# Minibinder substitutions against a Eubacteriales transposase/IS protein

The target is a transposase/IS protein from Eubacteriales.

Target sequence: MEWIERMYNLIFLGPSGVGKTHLAVSLVYKAVELGYKVSFTSMDNLMHVLKTQEISRKSKGKINRILSSNLIIIDELGYLPITRDEANLLFQLISALHEQASLIITSNKGFEDWVELLGDPALTTAVLDRNILQM

Starting binder: SKREKELRSFLTKSDALQARQVKQHTAAVEAGDDKEAIKVFDEAAKTAREMFRAIAELSAVLRAQ

Computed backbone of the complex, before any changes:
Amino acid sequence: MEWIERMYNLIFLGPSGVGKTHLAVSLVYKAVELGYKVSFTSMDNLMHVLKTQEISRKSKGKINRILSSNLIIIDELGYLPITRDEANLLFQLISALHEQASLIITSNKGFEDWVELLGDPALTTAVLDRNILQM
Amino acid sequence: SKREKELRSFLTKSDALQARQVKQHTAAVEAGDDKEAIKVFDEAAKTAREMFRAIAELSAVLRAQ
Repeated sequence: MEWIERMYNLIFLGPSGVGKTHLAVSLVYKAVELGYKVSFTSMDNLMHVLKTQEISRKSKGKINRILSSNLIIIDELGYLPITRDEANLLFQLISALHEQASLIITSNKGFEDWVELLGDPALTTAVLDRNILQM
Repeated sequence: SKREKELRSFLTKSDALQARQVKQHTAAVEAGDDKEAIKVFDEAAKTAREMFRAIAELSAVLRAQ
């Protein structure tokens, strides 16, 4: 589990049915057993919480819990592309987690869909530079 | 281009490898073999990082065409 201490960011890709969510859930249990603070959420729920944090104490509380975590797991469930406004919200969260936590994203999209997504330089710069730099 | 074909081949093979690694991880967890589960997860994480680097490079190669 040294990659959590190194604050690596990981994205697991591939079609549904191969058990990536099951791998992520198993990791949550193991990380909690080892004493790490873990947050697990879907991308849709995360976007809702980020969009409502200024008007909902419940949403603000959920964001604060994420910001205090050692490991954050986002189960994307295959909803891409995100809007530019949503990418900005995600970037703000990733920046706030910089050097404090590890981020794991699971996606049911294949690598071809991600090649197309990374063709948008604004999204690539905002979301993926941290993943490349921590390699 | 030759590089595009190399990256697509690597990604196809790596996707299959990751699918096997996920199944191996599930089997290790069900058997209660924590040492094997950690080992297989570390291998899957390495594969995921290599795949993402290849995806980023393939995207850049395609933009240059």

All structures and binding effects described here are computational predictions, not laboratory measurements.

## V29I

The reference, meaning the best design so far, is initially the starting binder. Its V29, in helix 1, grazes target S26. For V29I, predicted binding is lower. Isoleucine packs against S26, but binder R49 loses its hydrogen bond to the target M135 backbone, which may outweigh the gain. V29 stays.

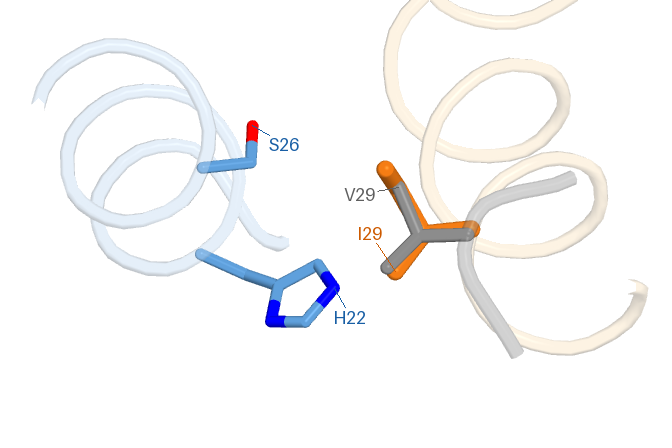
V29I near target H22 and S26, with the old side chain gray, the new one orange and target residues blue. Each close-up shows one of several predicted models, with close polar atoms joined by dashes; some don't hold up in repeat predictions, and the text doesn't count them.

## D34E

Binder D34, in helix 2, forms a salt bridge with target K30. The D34E mutant seems, in the model, to bind more strongly than the reference. Glutamate keeps the bridge, and its extra methylene may let the charges meet more comfortably. D34E joins the reference.

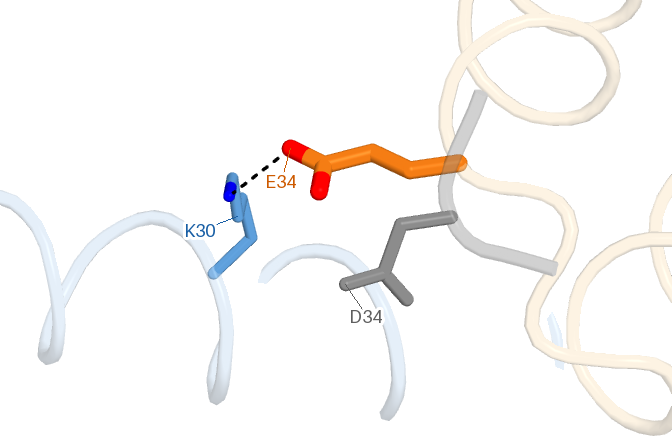
D34E beside target K30.

## R53Q

Binder R53, in helix 2, rests against target M135. The model reports essentially unaltered binding for R53Q. Glutamine hydrogen-bonds to the target N131 backbone and packs on N131 and L133, while binder R63 loses a hydrogen bond to the target L118 backbone. These changes may cancel, and R53 stays.

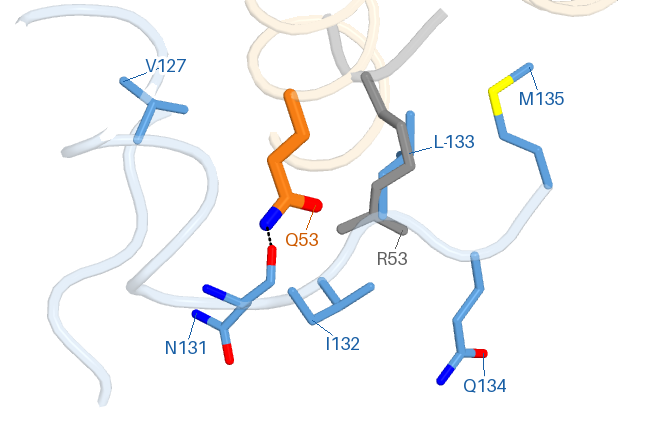
R53Q with target N131, L133 and M135.

## L11F

Binder L11, in helix 1, packs against target F111. L11F is predicted to lower affinity sharply. No reliable bound arrangement emerges, so the cause is uncertain, though a rigid ring may not fit where leucine does. L11 stays.

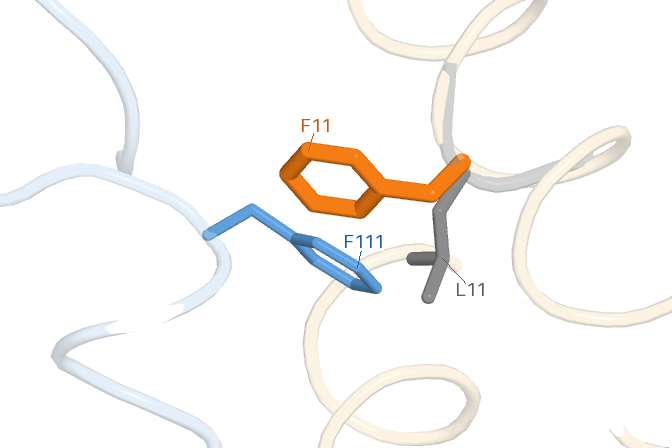
L11F beside target F111.

## A45D

Binder A45, in helix 2, contacts target L10. Against the reference, the predicted binding of A45D is equivalent. However, the binder docks differently, with aspartate just brushing target L77, so this does not show that the original site accepts a charge. A45 stays.

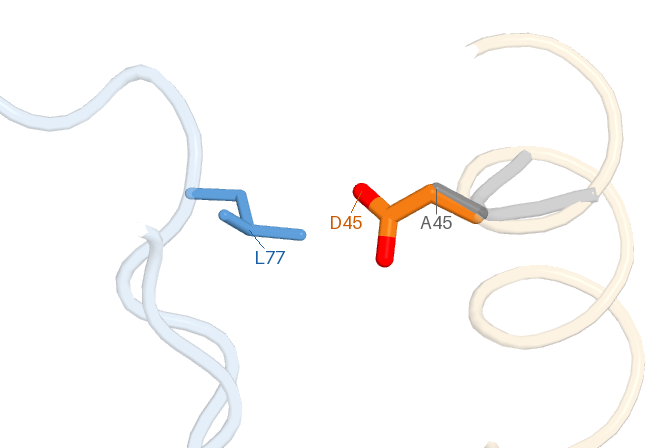
A45D near target L77, with the old binder overlaid on the new pose.

## R49Y

Binder R49, in helix 2, lies against target Y8, L10 and Q134 and hydrogen-bonds to the Q134 backbone. R49Y may, by prediction, make the binder less potent. Tyrosine packs on target N131 and I132 instead. It probably cannot match arginine's flexible reach, which combines packing with a hydrogen bond. R49 stays.

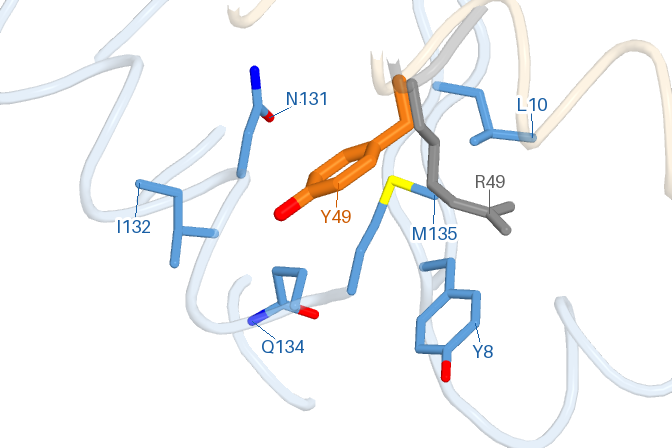
R49Y among target Y8, L10, N131, I132 and Q134.

## F41M and S59A

Both positions are in binder helix 2. F41 packs against target L10, F12, L23 and L27, while S59 touches target L118 and hydrogen-bonds to the V115 backbone. For this mutant, predicted binding is much higher.

M41 settles on target L23, S26 and L27, and A59 keeps the L118 contact without the hydrogen bond. Binder A48 gains a backbone-to-backbone hydrogen bond with target I11, while binder F52 and I55 pick up target L10 and I11, respectively. Flexible methionine may let the helix sit closer to this strand, and alanine suits both a helix and a leucine neighbor. Their separate contributions are unknown. Both join the reference.

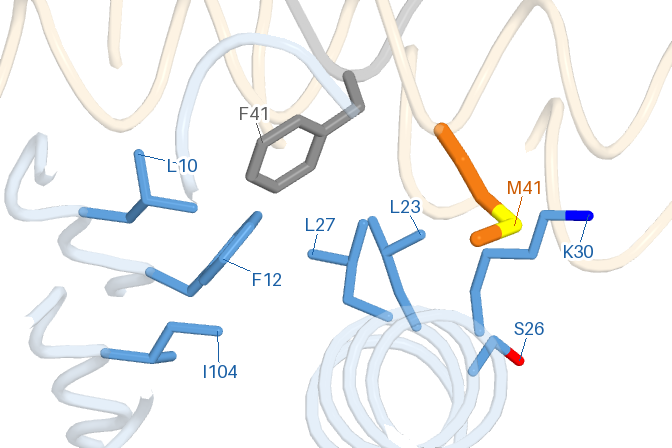
F41M among target L10, F12, L23, S26 and L27.

## T12V and R63W

Binder T12, in helix 1, lightly touches target F111. R63, in helix 2, packs on target G119 and D120, hydrogen-bonds to the L118 backbone and forms a salt bridge with D129. The modelled mutant seems to bind far less strongly than the reference.

The pose shifts, with V12 against target F111 and W63 against G119 and P121. Losing arginine's polar contacts is a plausible cause, although neither substitution is tested alone. Neither is kept.

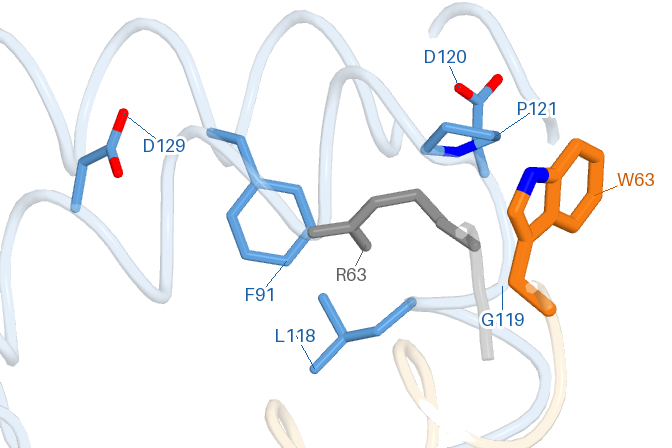
R63W with target L118, G119, D120, P121 and D129.

## R8K

Binder R8, in helix 1, makes a salt bridge with target E112. The model returns little change in binding for R8K. Lysine loses the bridge and only skims target F111, suggesting that this charge pair contributes little. R8 stays.

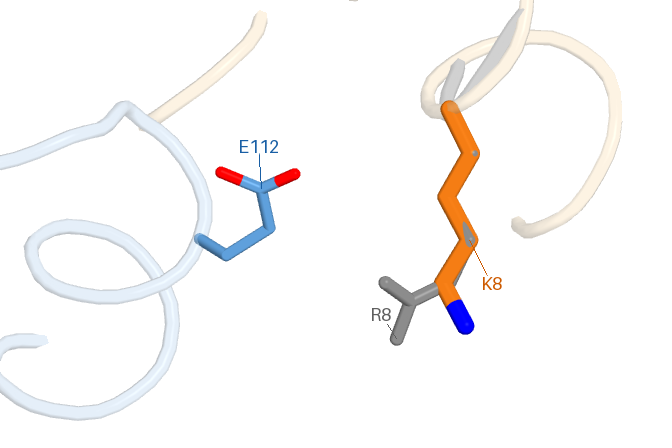
R8K near target E112.

## A48I and R49S

In binder helix 2, A48 packs on target L10 and F12 and shares a backbone hydrogen bond with I11, while R49 covers Y8 and L10. The pair is predicted to be strongly affinity-lowering. The model finds no convincing complex. Branched isoleucine could crowd the target strand and serine could leave it uncovered, but the effects cannot be separated. Both are dropped.

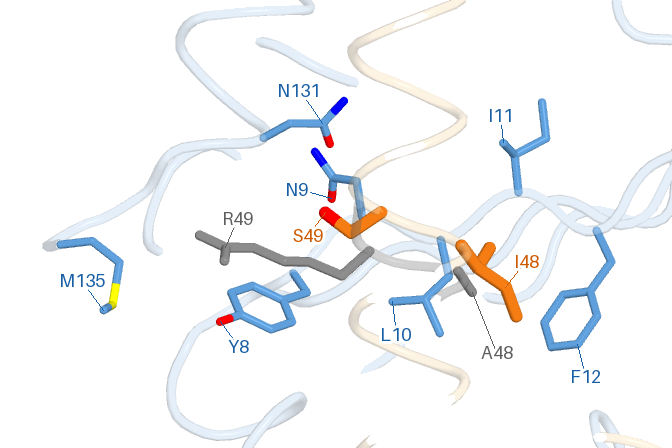
A48I and R49S along target Y8, L10, I11 and F12.

## A48Q and I55M

Binder A48 sits against the target's L10–F12 strand, and I55, further along helix 2, contacts target I11, F111, W114 and V115. Compared with the reference, predicted binding is much worse.

Q48 hydrogen-bonds to the target I11 backbone, and M55 keeps the F111, W114 and V115 contacts while trading I11 for L13. The pose shifts, however, and binder Q18 loses its hydrogen bonds to the target I11 and L13 backbones. Extra bulk at 48 may be responsible, though I55M could contribute. Neither is kept.

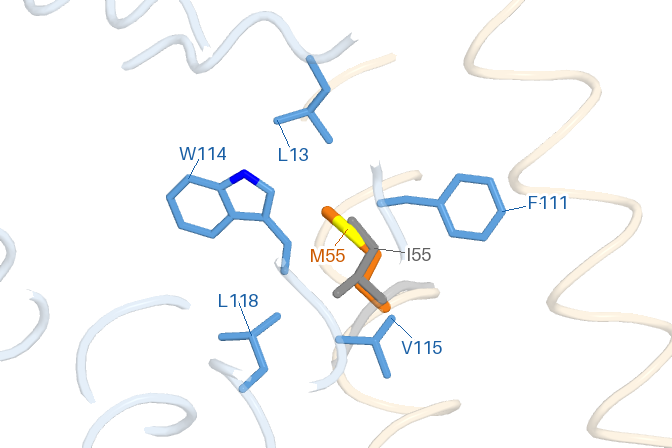
I55M with target L13, F111, W114 and V115, with the old binder overlaid on the new pose.

## A48L and A60G

This mutant pairs another substitution at the strand-facing A48 with one at binder A60, which grazes target D129 and L133 from helix 2. The prediction is that it may be a far less potent binder.

L48 retains only target F12, G60 has no stable contact, and binder Q18 loses its bond to target I11. All three larger residues at 48 fare badly, suggesting limited room, but each comes with a second substitution. Here glycine may also destabilize the helix. The reference stands.

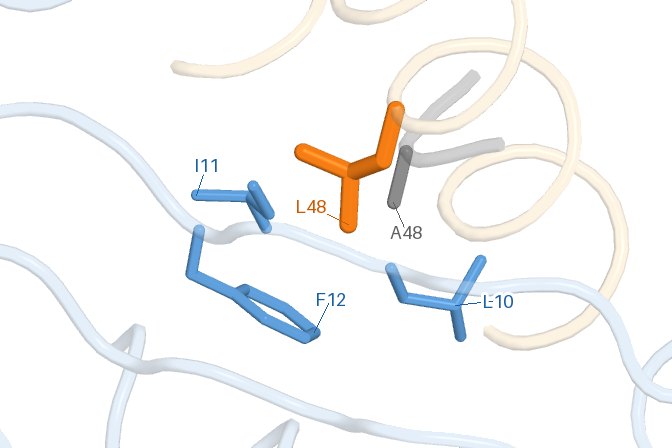
A48L beside target L10, I11 and F12.

## D15E

Binder D15, in helix 1, has only glancing contact with target L13 and F111. For D15E, computed binding holds about steady. Glutamate packs on F111 and hydrogen-bonds to its backbone, yet these contacts bring no clear benefit, for reasons the structure leaves open. D15 stays.

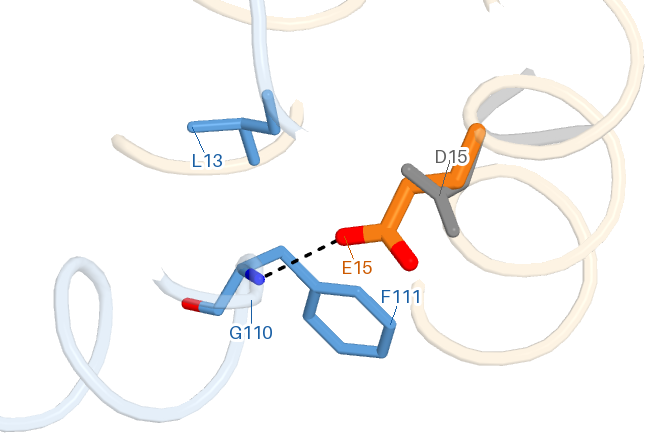
D15E near target L13 and F111.

## T26E

Binder T26, in helix 1, just reaches target G19. The T26E mutant appears in the model to bind much less strongly than the reference. The binder adopts another pose, in which glutamate has no lasting target contact. A longer, charged side chain may be unwelcome near G19, but the contacts do not establish this. T26 stays.

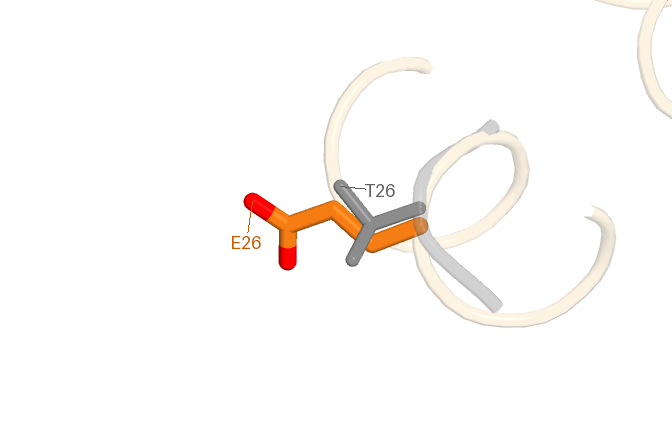
T26E, with the old binder overlaid on the new pose and no target residue close enough to draw.

## A60K

Binder A60 sits at the interface margin near target D129 and L133. The model gives A60K roughly unchanged binding. Lysine finds no steady partner despite the nearby aspartate, and binder R63 loses its salt bridge with D129. That bridge alone is therefore probably not essential. A60 stays.

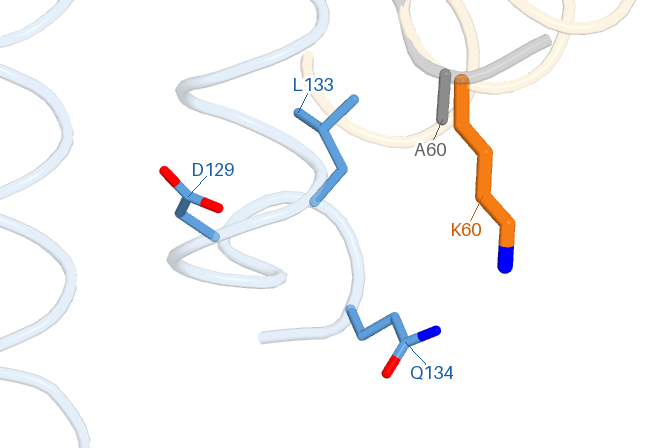
A60K near target D129 and L133.

## M51W

Binder M51, in helix 2, brushes target I11 and L13. M51W is predicted to reduce affinity greatly. Tryptophan contacts target F12, G14, F111 and W114, but the pose shifts and both binder Q18 and A48 lose their hydrogen bonds to target I11. The large ring probably wedges the binder away from the strand. M51 stays.

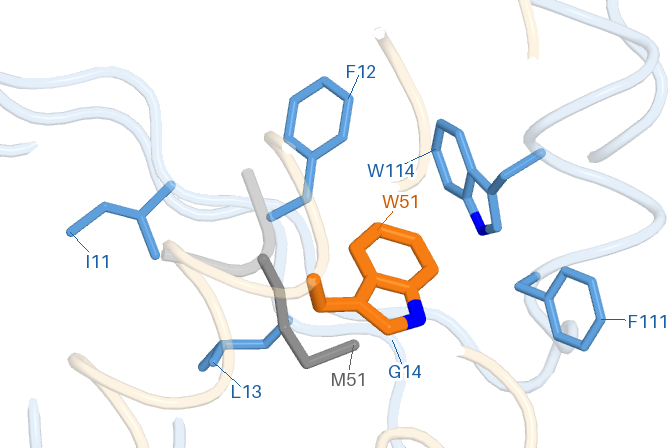
M51W among target I11, F12, L13, G14, F111 and W114.

## The final design

The best design carries D34E, F41M and S59A. Its interface is modelled with confidence, and its predicted binding is far better than that of the starting binder.

Final binder: SKREKELRSFLTKSDALQARQVKQHTAAVEAGDEKEAIKVMDEAAKTAREMFRAIAELAAVLRAQ

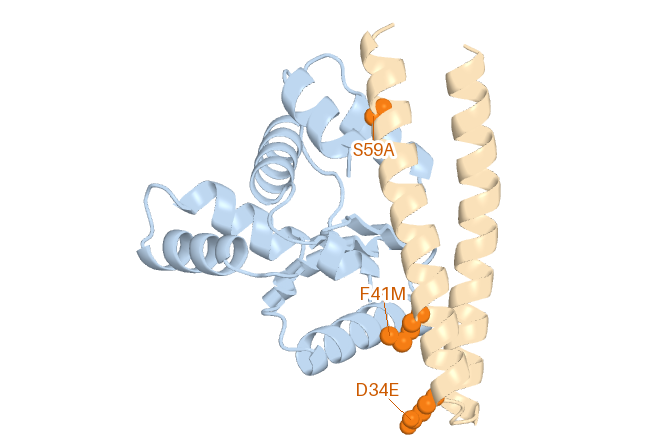
The final complex, with the target pale blue, the binder pale orange and the substituted side chains as orange spheres.

## What this target wants

The predictions favor a close fit along the target's L10–L13 strand. Binder Q18 and A48 hydrogen-bond to its backbone, while F52 and the long R49 side chain pack alongside. Alanine at 48 and methionine at 51 appear to leave the necessary room.

Around the strand, the predictions favor moderately sized nonpolar side chains. Binder L11 and I55 meet target F111, with I55 also reaching W114 and V115. M41 against target L23 and L27 and A59 against L118 are favored as a pair. Among charged residues, glutamate is preferred to aspartate at 34, although its salt bridge to target K30 is not among the final contacts. R63 seems worth retaining beside target L118–D120.

The predictions argue against phenylalanine at 11, glutamate at 26, isoleucine at 29, tyrosine at 49, tryptophan at 51 and probably anything bulky at 48. Binder positions 8, 15, 53 and 60 tolerate the single substitutions tried. Extra contacts offer little when they cost the binder its hold on the strand's backbone.